Researcher: What surface does this antibody Fv cover on its target, the large ribosomal subunit protein bL21 from Spirochaetota?

The target sequence is: MYTICEIKGKQYQIEEGKEYRVDFLNLDKDSEVVINEILLLRSDNGEVKVGMPFISSAKVHLKVVEPLYKDKKVYAFKYKRRKGYRKLKGHRQKYSVIKVEKIEI

The starting design is: VH: QVQLPESGPRLVKPSETLSLTCSVSGESISAGGVFWTWIRQHPGKGLEWIGNIYSDGETQYSPSLKTRLTISIDTSKNQFYLRLNSATAADTAVYYCARVRLERARRGLYSPVIDVWGQGTTVTVSS VL: DIVMTQSPLSLPVTPGEPASISCRSSQSVRHSEEKNYLDWYLQKPGQSPQLLIYLASYRFSGVPDRFSGSGSGTYFTLKISRVEAEDVGVYYCMQLIQLPPTFGQGTKVEIK

Structure prediction before any mutation:
């Protein structure tokens, strides 16, 4: 079972039983999250539904596997850049790793 | 190329039932990732959503029309239908059937859009 | 229901000049951070409506780049950088954040 859903304002294409890196949720390990913002649902029989705006009967159950995962540091400029370089130092994007436990219809 | 011709009587008497057919050509009405909608356009007014139907028969109706409205689907004929009971002059409009599809703006950003419209059929409710 | 209000309702234009249409909603059509469920349609004379812009700012396939959309929350703008004769017709905004989806009253764009 497969879906396009919204998690903390971003849309993800996810499958039941799989793990995904999403924007940092600020939740403890093993926290359970229910997502109601489902844009598309492909059921196991191959039928696909699209919401307008969301599919009201569908829910996605997530579990937090890794509460905090930091991405590799990103630097936008080379050393010789002036003030702009110093404003951008040390940026790392934060993520959570979630597992899709169940897609409920 | 998907086409959605509307058909049905162009003149309906007050209190009678307005009935229209949308014939889907160029794809199966049961195709995944889409659903079907009716929209009307009143003379001198804008567009008004009427309701949606999925290939499994699930419907969503405009609250203002819900008590008079039936939308149905026949997947074997590749058609879906509009019935609006107790017609009045206020129901005079151009009626469109249309397809809603999930559009991908970019990776990770999707939205449903009305991407294909029928030609429209004018229905007049008059004595 | 979310009421969508367009301005102006009539917009006479000279070809080659810019044009701008605004759309205001009675409630926010912003679902989250960058997602505004606001579409723009054009209905050319004698034709069915056609999608121009969705998610406030994304051009639908085949729409010329002279069309652009912007805005967030409750106020949105459609701009035509250089109007062409084929751009005449009635422009509608539509919200899709909740049922029932609702349209603005339309802006008639015509050559003056």
């Amino acid at each position: 079972m497969y879906t396009i859903c919204e998690i903390k304002g971003k849309q993800y294409q996810i499958e039941e039983g799989k793990e995904y890196r999403v924007d940092f949720l600020n939740l403890d390990k093993d926290s359970e999250v229910v997502i109601n913002e489902i844009l598309l649902l492909r059921s196991d029989n191959g039928e696909v539904k699209v919401g307008m705006p969301f599919i009201s009967s569908a829910k996605v159950h997530l579990k937090v596997v890794e509460p905090l995962y930091k991405d590799k540091k990103v630097y936008a400029f080379k050393y010789k850049r002036r003030k702009g370089y110093r404003k951008l130092k040390g940026h790392r994007q934060k993520y959570s790793v979630i597992k899709v436990e169940k897609i409920e219809i | 190329q998907v086409q959605l011709p509307e058909s049905g009587p162009r003149l309906v008497k007050p209190s009678e039932t307005l009935s229209l057919t949308c014939s889907v050509s160029g794809e199966s009405i049961s195709a995944g990732g889409v659903f079907w909608t009716w929209i009307r356009q009143h003379p001198g007014k804008g567009l008004e959503w009427i309701g949606n139907i999925y290939s499994d028969g699930e419907t969503q109706y405009s609250p203002s029309l819900k008590t008079r409205l039936t939308i149905s689907i026949d997947t074997s004929k590749n058609q879906f239908y509009l019935r609006l009971n107790s017609a009045t002059a206020a129901d005079t409009a151009v009626y469109y059937c249309a397809r809603v599809r999930l559009e991908r703006a970019r990776r990770g950003l999707y939205s449903p859009v009305i991407d294909v419209w029928g030609q429209g059929t004018t229905v007049t409710v008059s004595s | 229901d979310i009421v969508m209000t367009q301005s102006p309702l009539s917009l006479p234009v000279t070809p080659g000049e810019p044009a701008s249409i605004s759309c205001r909603s009675s409630q926010s059509v912003r679902h989250s951070e960058e997602k505004n469920y606001l579409d723009w349609y054009l209905q050319k004379p004698g034709q069915s409506p056609q999608l121009l812009i969705y998610l406030a700012s994304y051009r639908f396939s085949g729409v010329p780049d002279r069309f652009s959309g912007s805005g967030s929350g409750t106020y949105f703008t459609l701009k035509i950088s250089r109007v062409e004769a084929e751009d005449v017709g009635v422009y509608y905004c539509m919200q899709l954040i909740q049922l029932p989806p609702t349209f603005g009253q339309g802006t008639k764009v015509e050559i003056k």

Modeller: It covers a patch of strands and adjoining loops. The target offers hydrophobic side chains at I4, L39, L40, V50, M52 and F54, along with polar or charged ones at E6, Q11 and K49. Binder residues always carry the label heavy or light, and numbering runs sequentially along each chain, not by an antibody scheme. All structures and changes in binding here are predictions, not measurements.

Researcher: Each trial starts from the best design so far, the template. Does light L96->H strengthen or weaken the complex with the target?

Modeller: It is predicted to weaken it. Light L96, in CDR-L3, rests against target M52. With histidine there is no reliable model of the complex, so its contacts are unknown. A polar ring may suit these surroundings less well than leucine, but that is an inference. The starting design remains the template.

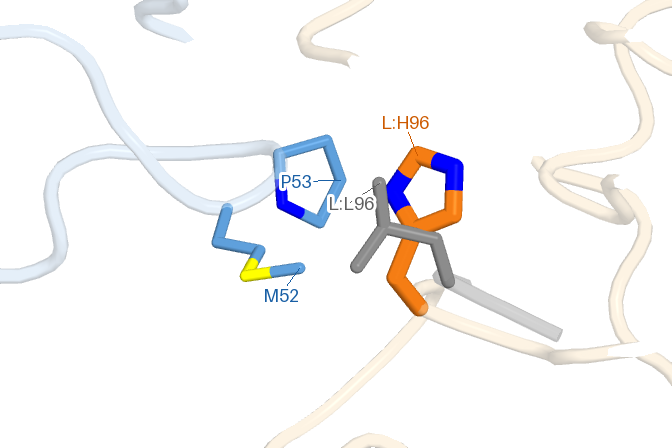
Light L96->H is shown with target M52 and P53, with the old side chain in gray, the new one in orange and target residues in blue. Each close-up shows one of several predicted models, with close polar atoms joined by dashes; a bond that most other predictions lack is treated as absent in the text.

Researcher: True or false: heavy L102->N would boost the binder's affinity for the target.

Modeller: False; predicted affinity goes down. Heavy L102, in CDR-H3, nestles against target L39, L40 and V50, while the asparagine variant cannot be placed with confidence. An amide probably makes a poor partner for those greasy side chains, which offer no hydrogen bonds to replace those it makes with water. Leucine stays.

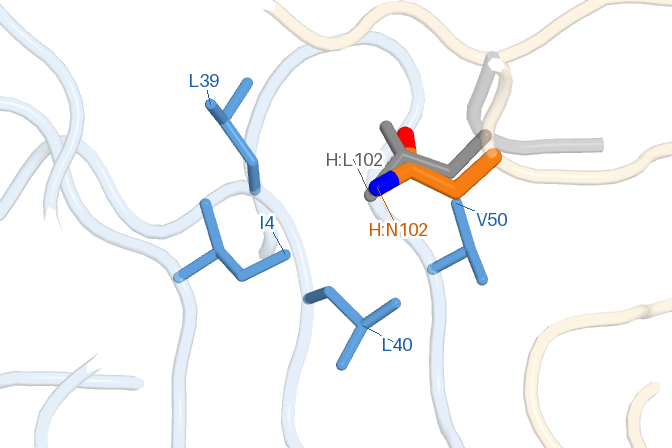
Heavy L102->N is shown with target I4, L39, L40 and V50.

Researcher: Assume heavy S55->V is introduced. Is binding predicted to drop?

Modeller: No, it's predicted to stay about level. Neither serine nor valine keeps a consistent contact with the target from this CDR-H2 position, so there seems little to gain or lose. The template is unchanged.

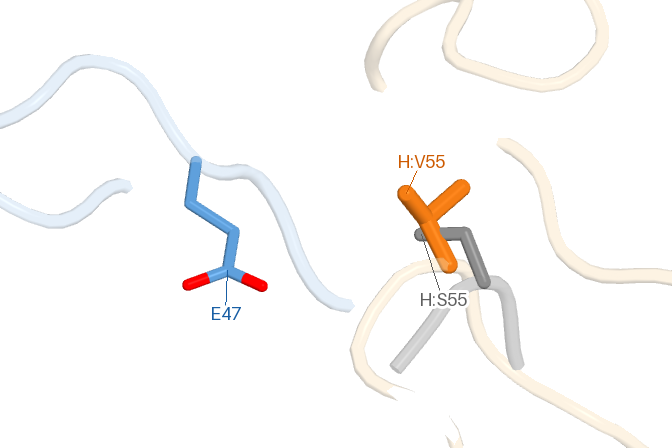
Heavy S55->V is shown with target E47.

Researcher: Does heavy F35->M strengthen or weaken the complex?

Modeller: It strengthens it, in the prediction. Heavy F35, in CDR-H1, lies against target V50 and M52, and methionine keeps only the M52 contact. Yet CDR-H3 engages further: heavy V100 meets target M52, heavy P112 settles against target G51, and heavy Y110 hydrogen-bonds to target Q13. Exchanging a rigid ring for a flexible chain may give that loop room to fit. Heavy M35 joins the template.

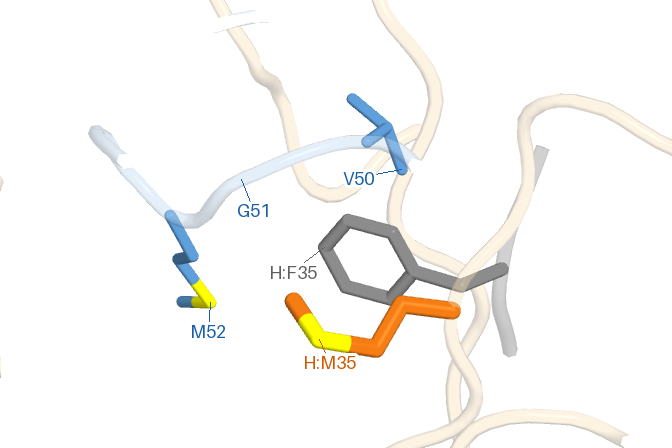
Heavy F35->M is shown with target V50, G51 and M52.

Researcher: True or false: light L96->A would raise affinity.

Modeller: False; computed affinity falls. Leucine's packing against target M52 gives way to alanine merely grazing target P53, which suggests that a methyl group is too short here. Elsewhere, light H31 loses a hydrogen bond to target E37, and heavy D56 comes near the like charge of target E47. Either could add to the cost. The replacement is dropped.

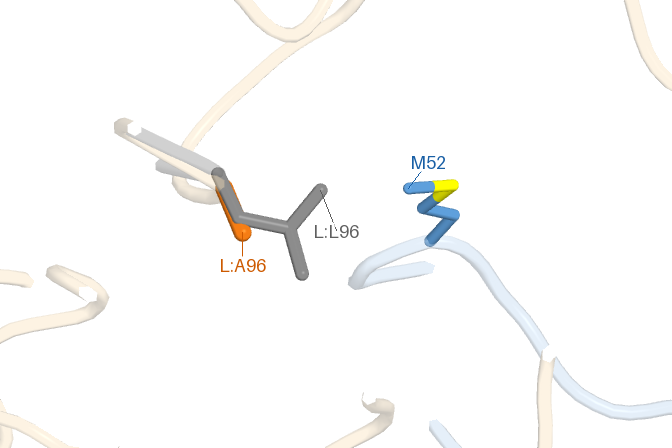
Light L96->A is shown with target M52.

Researcher: Suppose light L96->F goes in. Is binding predicted to drop?

Modeller: No, it's expected to hold roughly steady. Phenylalanine keeps leucine's contact with target M52 and also reaches P53. However, light P101 loses its own contact with target M52, and heavy D56 approaches target E47, both negatively charged. Gains and losses may cancel, and the template keeps leucine.

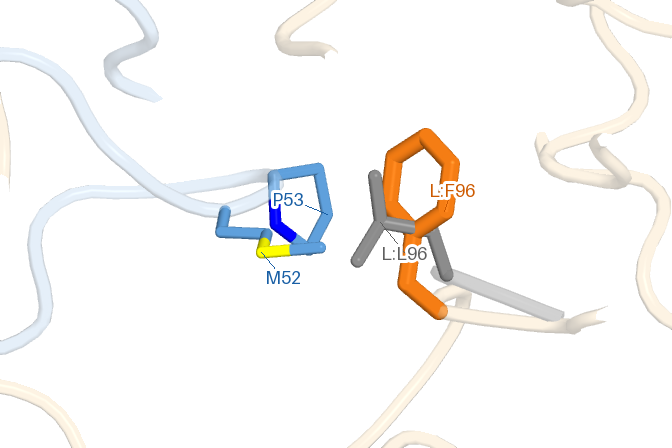
Light L96->F is shown with target M52 and P53.

Researcher: Does heavy P112->H make the complex stronger or weaker?

Modeller: Much weaker, by prediction. Heavy P112, in CDR-H3, fits against target G51, M52 and P53, whereas histidine yields no trustworthy arrangement of the complex. Glycine has no side chain, so a compact proline can lie close to its backbone. A larger residue probably cannot, and the loop may also miss proline's rigidity. Proline stays.

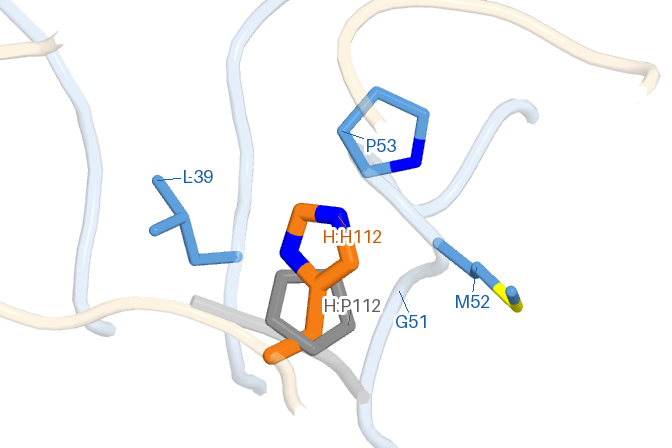
Heavy P112->H is shown with target L39, G51, M52 and P53.

Researcher: True or false: light Y37->N would boost affinity.

Modeller: True, predicted affinity goes up. In the template, light Y37 of CDR-L1 hydrogen-bonds to target E6, while asparagine makes no lasting target contact. Nearby, light K35 gives up a hydrogen bond to the backbone of target G9 and recovers the salt bridge to E6 seen in the starting design. Removing the bulky ring may let the loop sit more comfortably. Light N37 is carried forward with heavy M35.

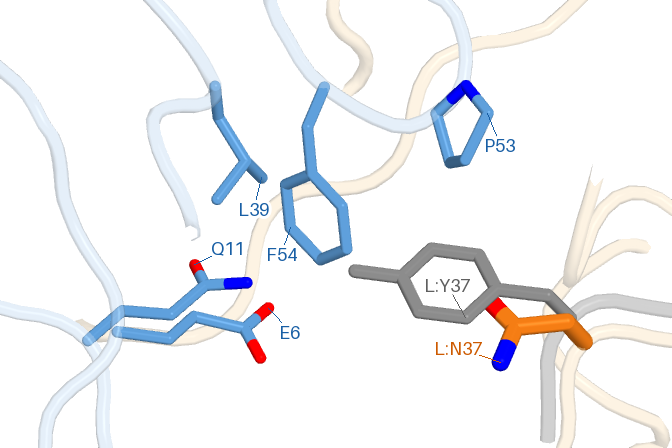
Light Y37->N is shown with target E6, Q11, L39, P53 and F54.

Researcher: Assume light K35->T is introduced. Is binding predicted to fall?

Modeller: No, it's predicted to stay about the same. Threonine loses both the lysine's packing and its salt bridge with target E6, and heavy Y110 stops leaning on target Q11. The contacts don't explain why this costs so little, and it cautions against crediting the previous gain to that salt bridge alone. The template keeps lysine.

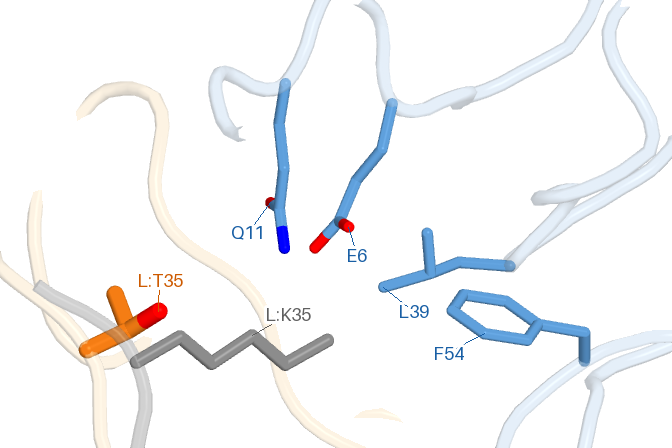
Light K35->T is shown with target E6, Q11, L39 and F54.

Researcher: Does light L96->R strengthen or weaken the complex?

Modeller: It weakens the modelled complex. In this template, leucine touches both target M52 and P53; arginine retains only M52. A likely cost is placing a long, positively charged side chain against a nonpolar patch without a salt bridge to compensate. It is not kept.

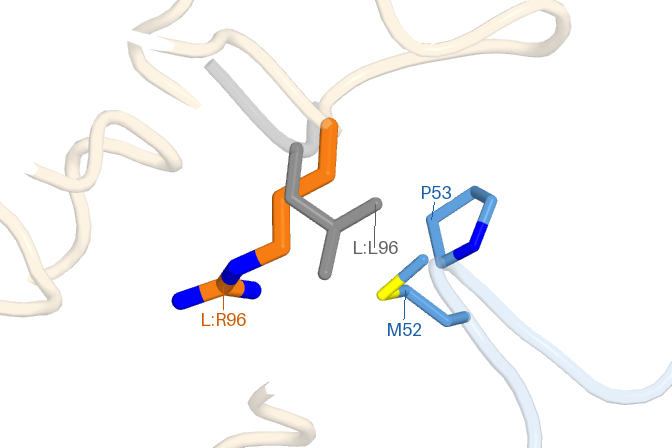
Light L96->R is shown with target M52 and P53.

Researcher: True or false: heavy P112->R would increase affinity.

Modeller: False; predicted affinity drops sharply. Proline sits against target G51 and M52, and with arginine no dependable binding geometry emerges. As with histidine at this position, the inference is that the site needs a compact residue, proline's hold on the loop's shape, or both. The template stands.

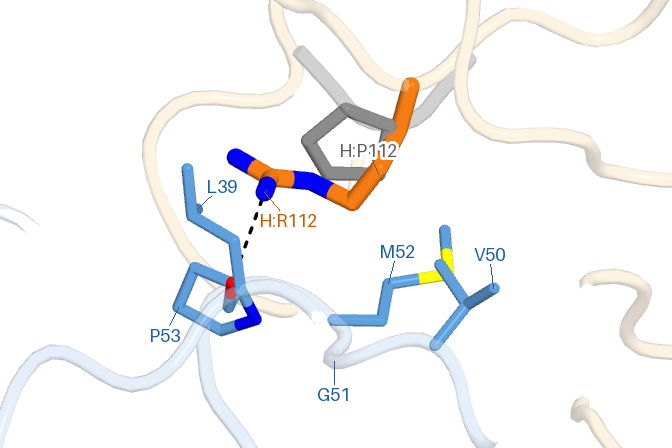
Heavy P112->R is shown with target L39, V50, G51, M52 and P53.

Researcher: If heavy E58->Q is introduced, is binding predicted to drop?

Modeller: No, computed binding is roughly level. Heavy E58, in CDR-H2, forms a salt bridge with target K49, and the similarly sized but neutral glutamine hydrogen-bonds to that same lysine. A polar partner seems sufficient, perhaps because heavy D56 also offers the lysine a negative charge. Glutamate remains in the template.

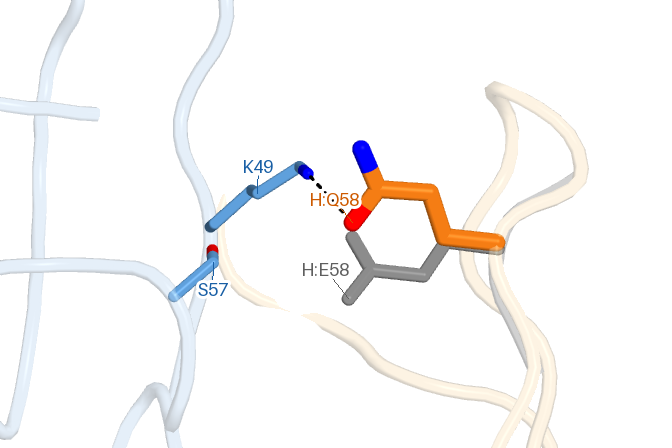
Heavy E58->Q is shown with target K49 and S57.

Researcher: Does heavy G108->A tighten or loosen the complex?

Modeller: It does neither to any clear degree, in the prediction. Glycine and alanine at this CDR-H3 position both just brush target Q11, so the added methyl group appears to be tolerated without finding useful packing. The template keeps glycine.

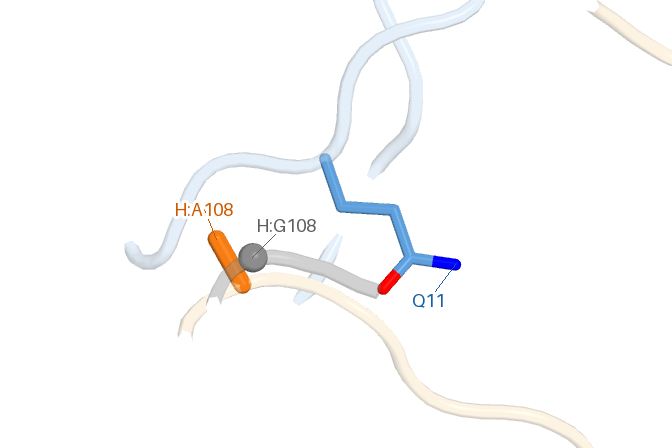
Heavy G108->A is shown with target Q11.

Researcher: True or false: heavy A105->P would boost affinity.

Modeller: False; affinity is predicted to go down. Neither residue has a stable contact with the target, and heavy L109 even gains one with target Q11, so the contacts don't account for the loss. Proline restricts the backbone and removes an amide hydrogen, which might disturb the shape of CDR-H3. Alanine stays.

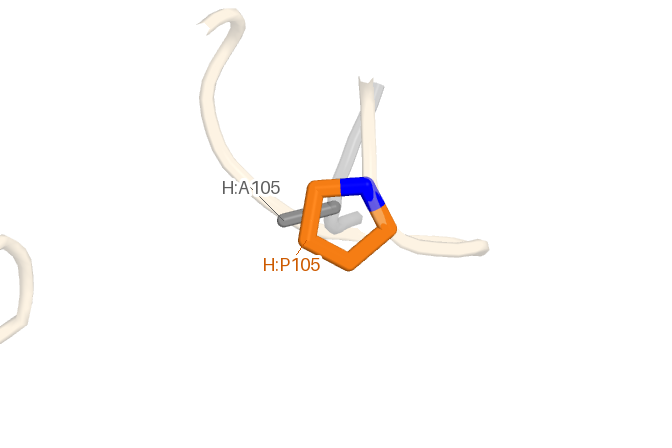
Heavy A105->P is shown, with no target residue near enough to be drawn.

Researcher: Assume light L96->H is introduced into the current template. Is binding predicted to drop?

Modeller: No, it's predicted to rise. Where leucine contacts target M52 and P53, histidine lies against M52 alone. Light H31 gains packing against target E6, while heavy M35 loses its contact with target M52. Arginine also keeps M52 yet fares worse, so histidine's compact, largely neutral ring may be the difference.

The same replacement lowers predicted binding in the starting design. This template differs by heavy F35->M + light Y37->N, so the surroundings evidently matter, though no trial separates their roles in the reversal. Light H96 is kept.

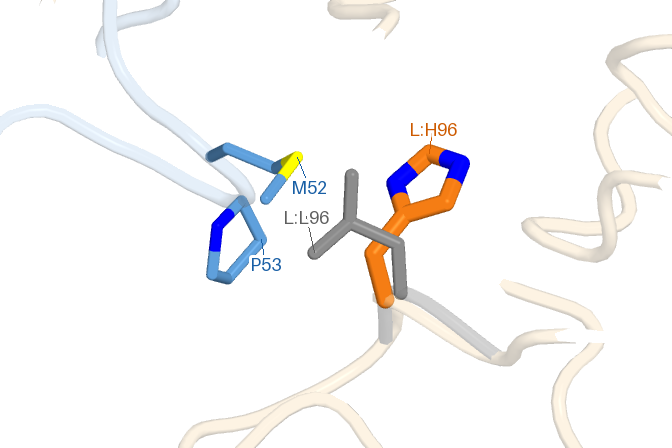
Light L96->H is shown with target M52 and P53.

Researcher: Which design comes out best overall?

Modeller: The one with heavy F35->M + light Y37->N + light L96->H. It is predicted to bind far better than the start, with moderate confidence in the modelled interface.

Its sequence is: VH: QVQLPESGPRLVKPSETLSLTCSVSGESISAGGVMWTWIRQHPGKGLEWIGNIYSDGETQYSPSLKTRLTISIDTSKNQFYLRLNSATAADTAVYYCARVRLERARRGLYSPVIDVWGQGTTVTVSS VL: DIVMTQSPLSLPVTPGEPASISCRSSQSVRHSEEKNNLDWYLQKPGQSPQLLIYLASYRFSGVPDRFSGSGSGTYFTLKISRVEAEDVGVYYCMQHIQLPPTFGQGTKVEIK

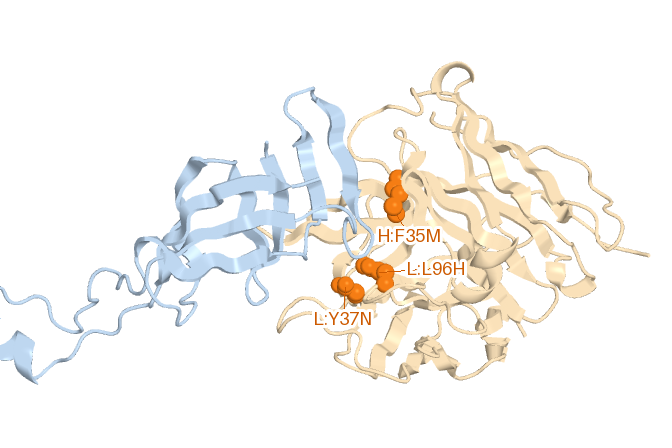
The whole final complex is shown with the target in pale blue, the binder in pale orange and the side chains that differ from the start as orange spheres.

Researcher: What does this target want from a binder?

Modeller: The predictions favor close, mostly nonpolar packing around target V50 to P53. That means a hydrophobic side chain like heavy L102 against target L40 and V50, and compact heavy P112 against target G51 and M52. Heavy V100, heavy I114 and light H96 also gather around that methionine. Flexible methionine is preferred to phenylalanine at heavy 35, and small asparagine to tyrosine at light 37. With both present, histidine is preferred to leucine at light 96.

Around that core, heavy Y54 hydrogen-bonds to the backbone of target V50, heavy Y110 engages target I4, Q11 and Q13, and light H31 meets target E6, E37 and F54, though no trial replaces these residues. The salt bridges from heavy E58 to target K49 and from light K35 to target E6 each appear dispensable.

The predictions argue against bulky residues at heavy 112, a polar amide at heavy 102, proline at heavy 105, and a very short or positively charged side chain at light 96.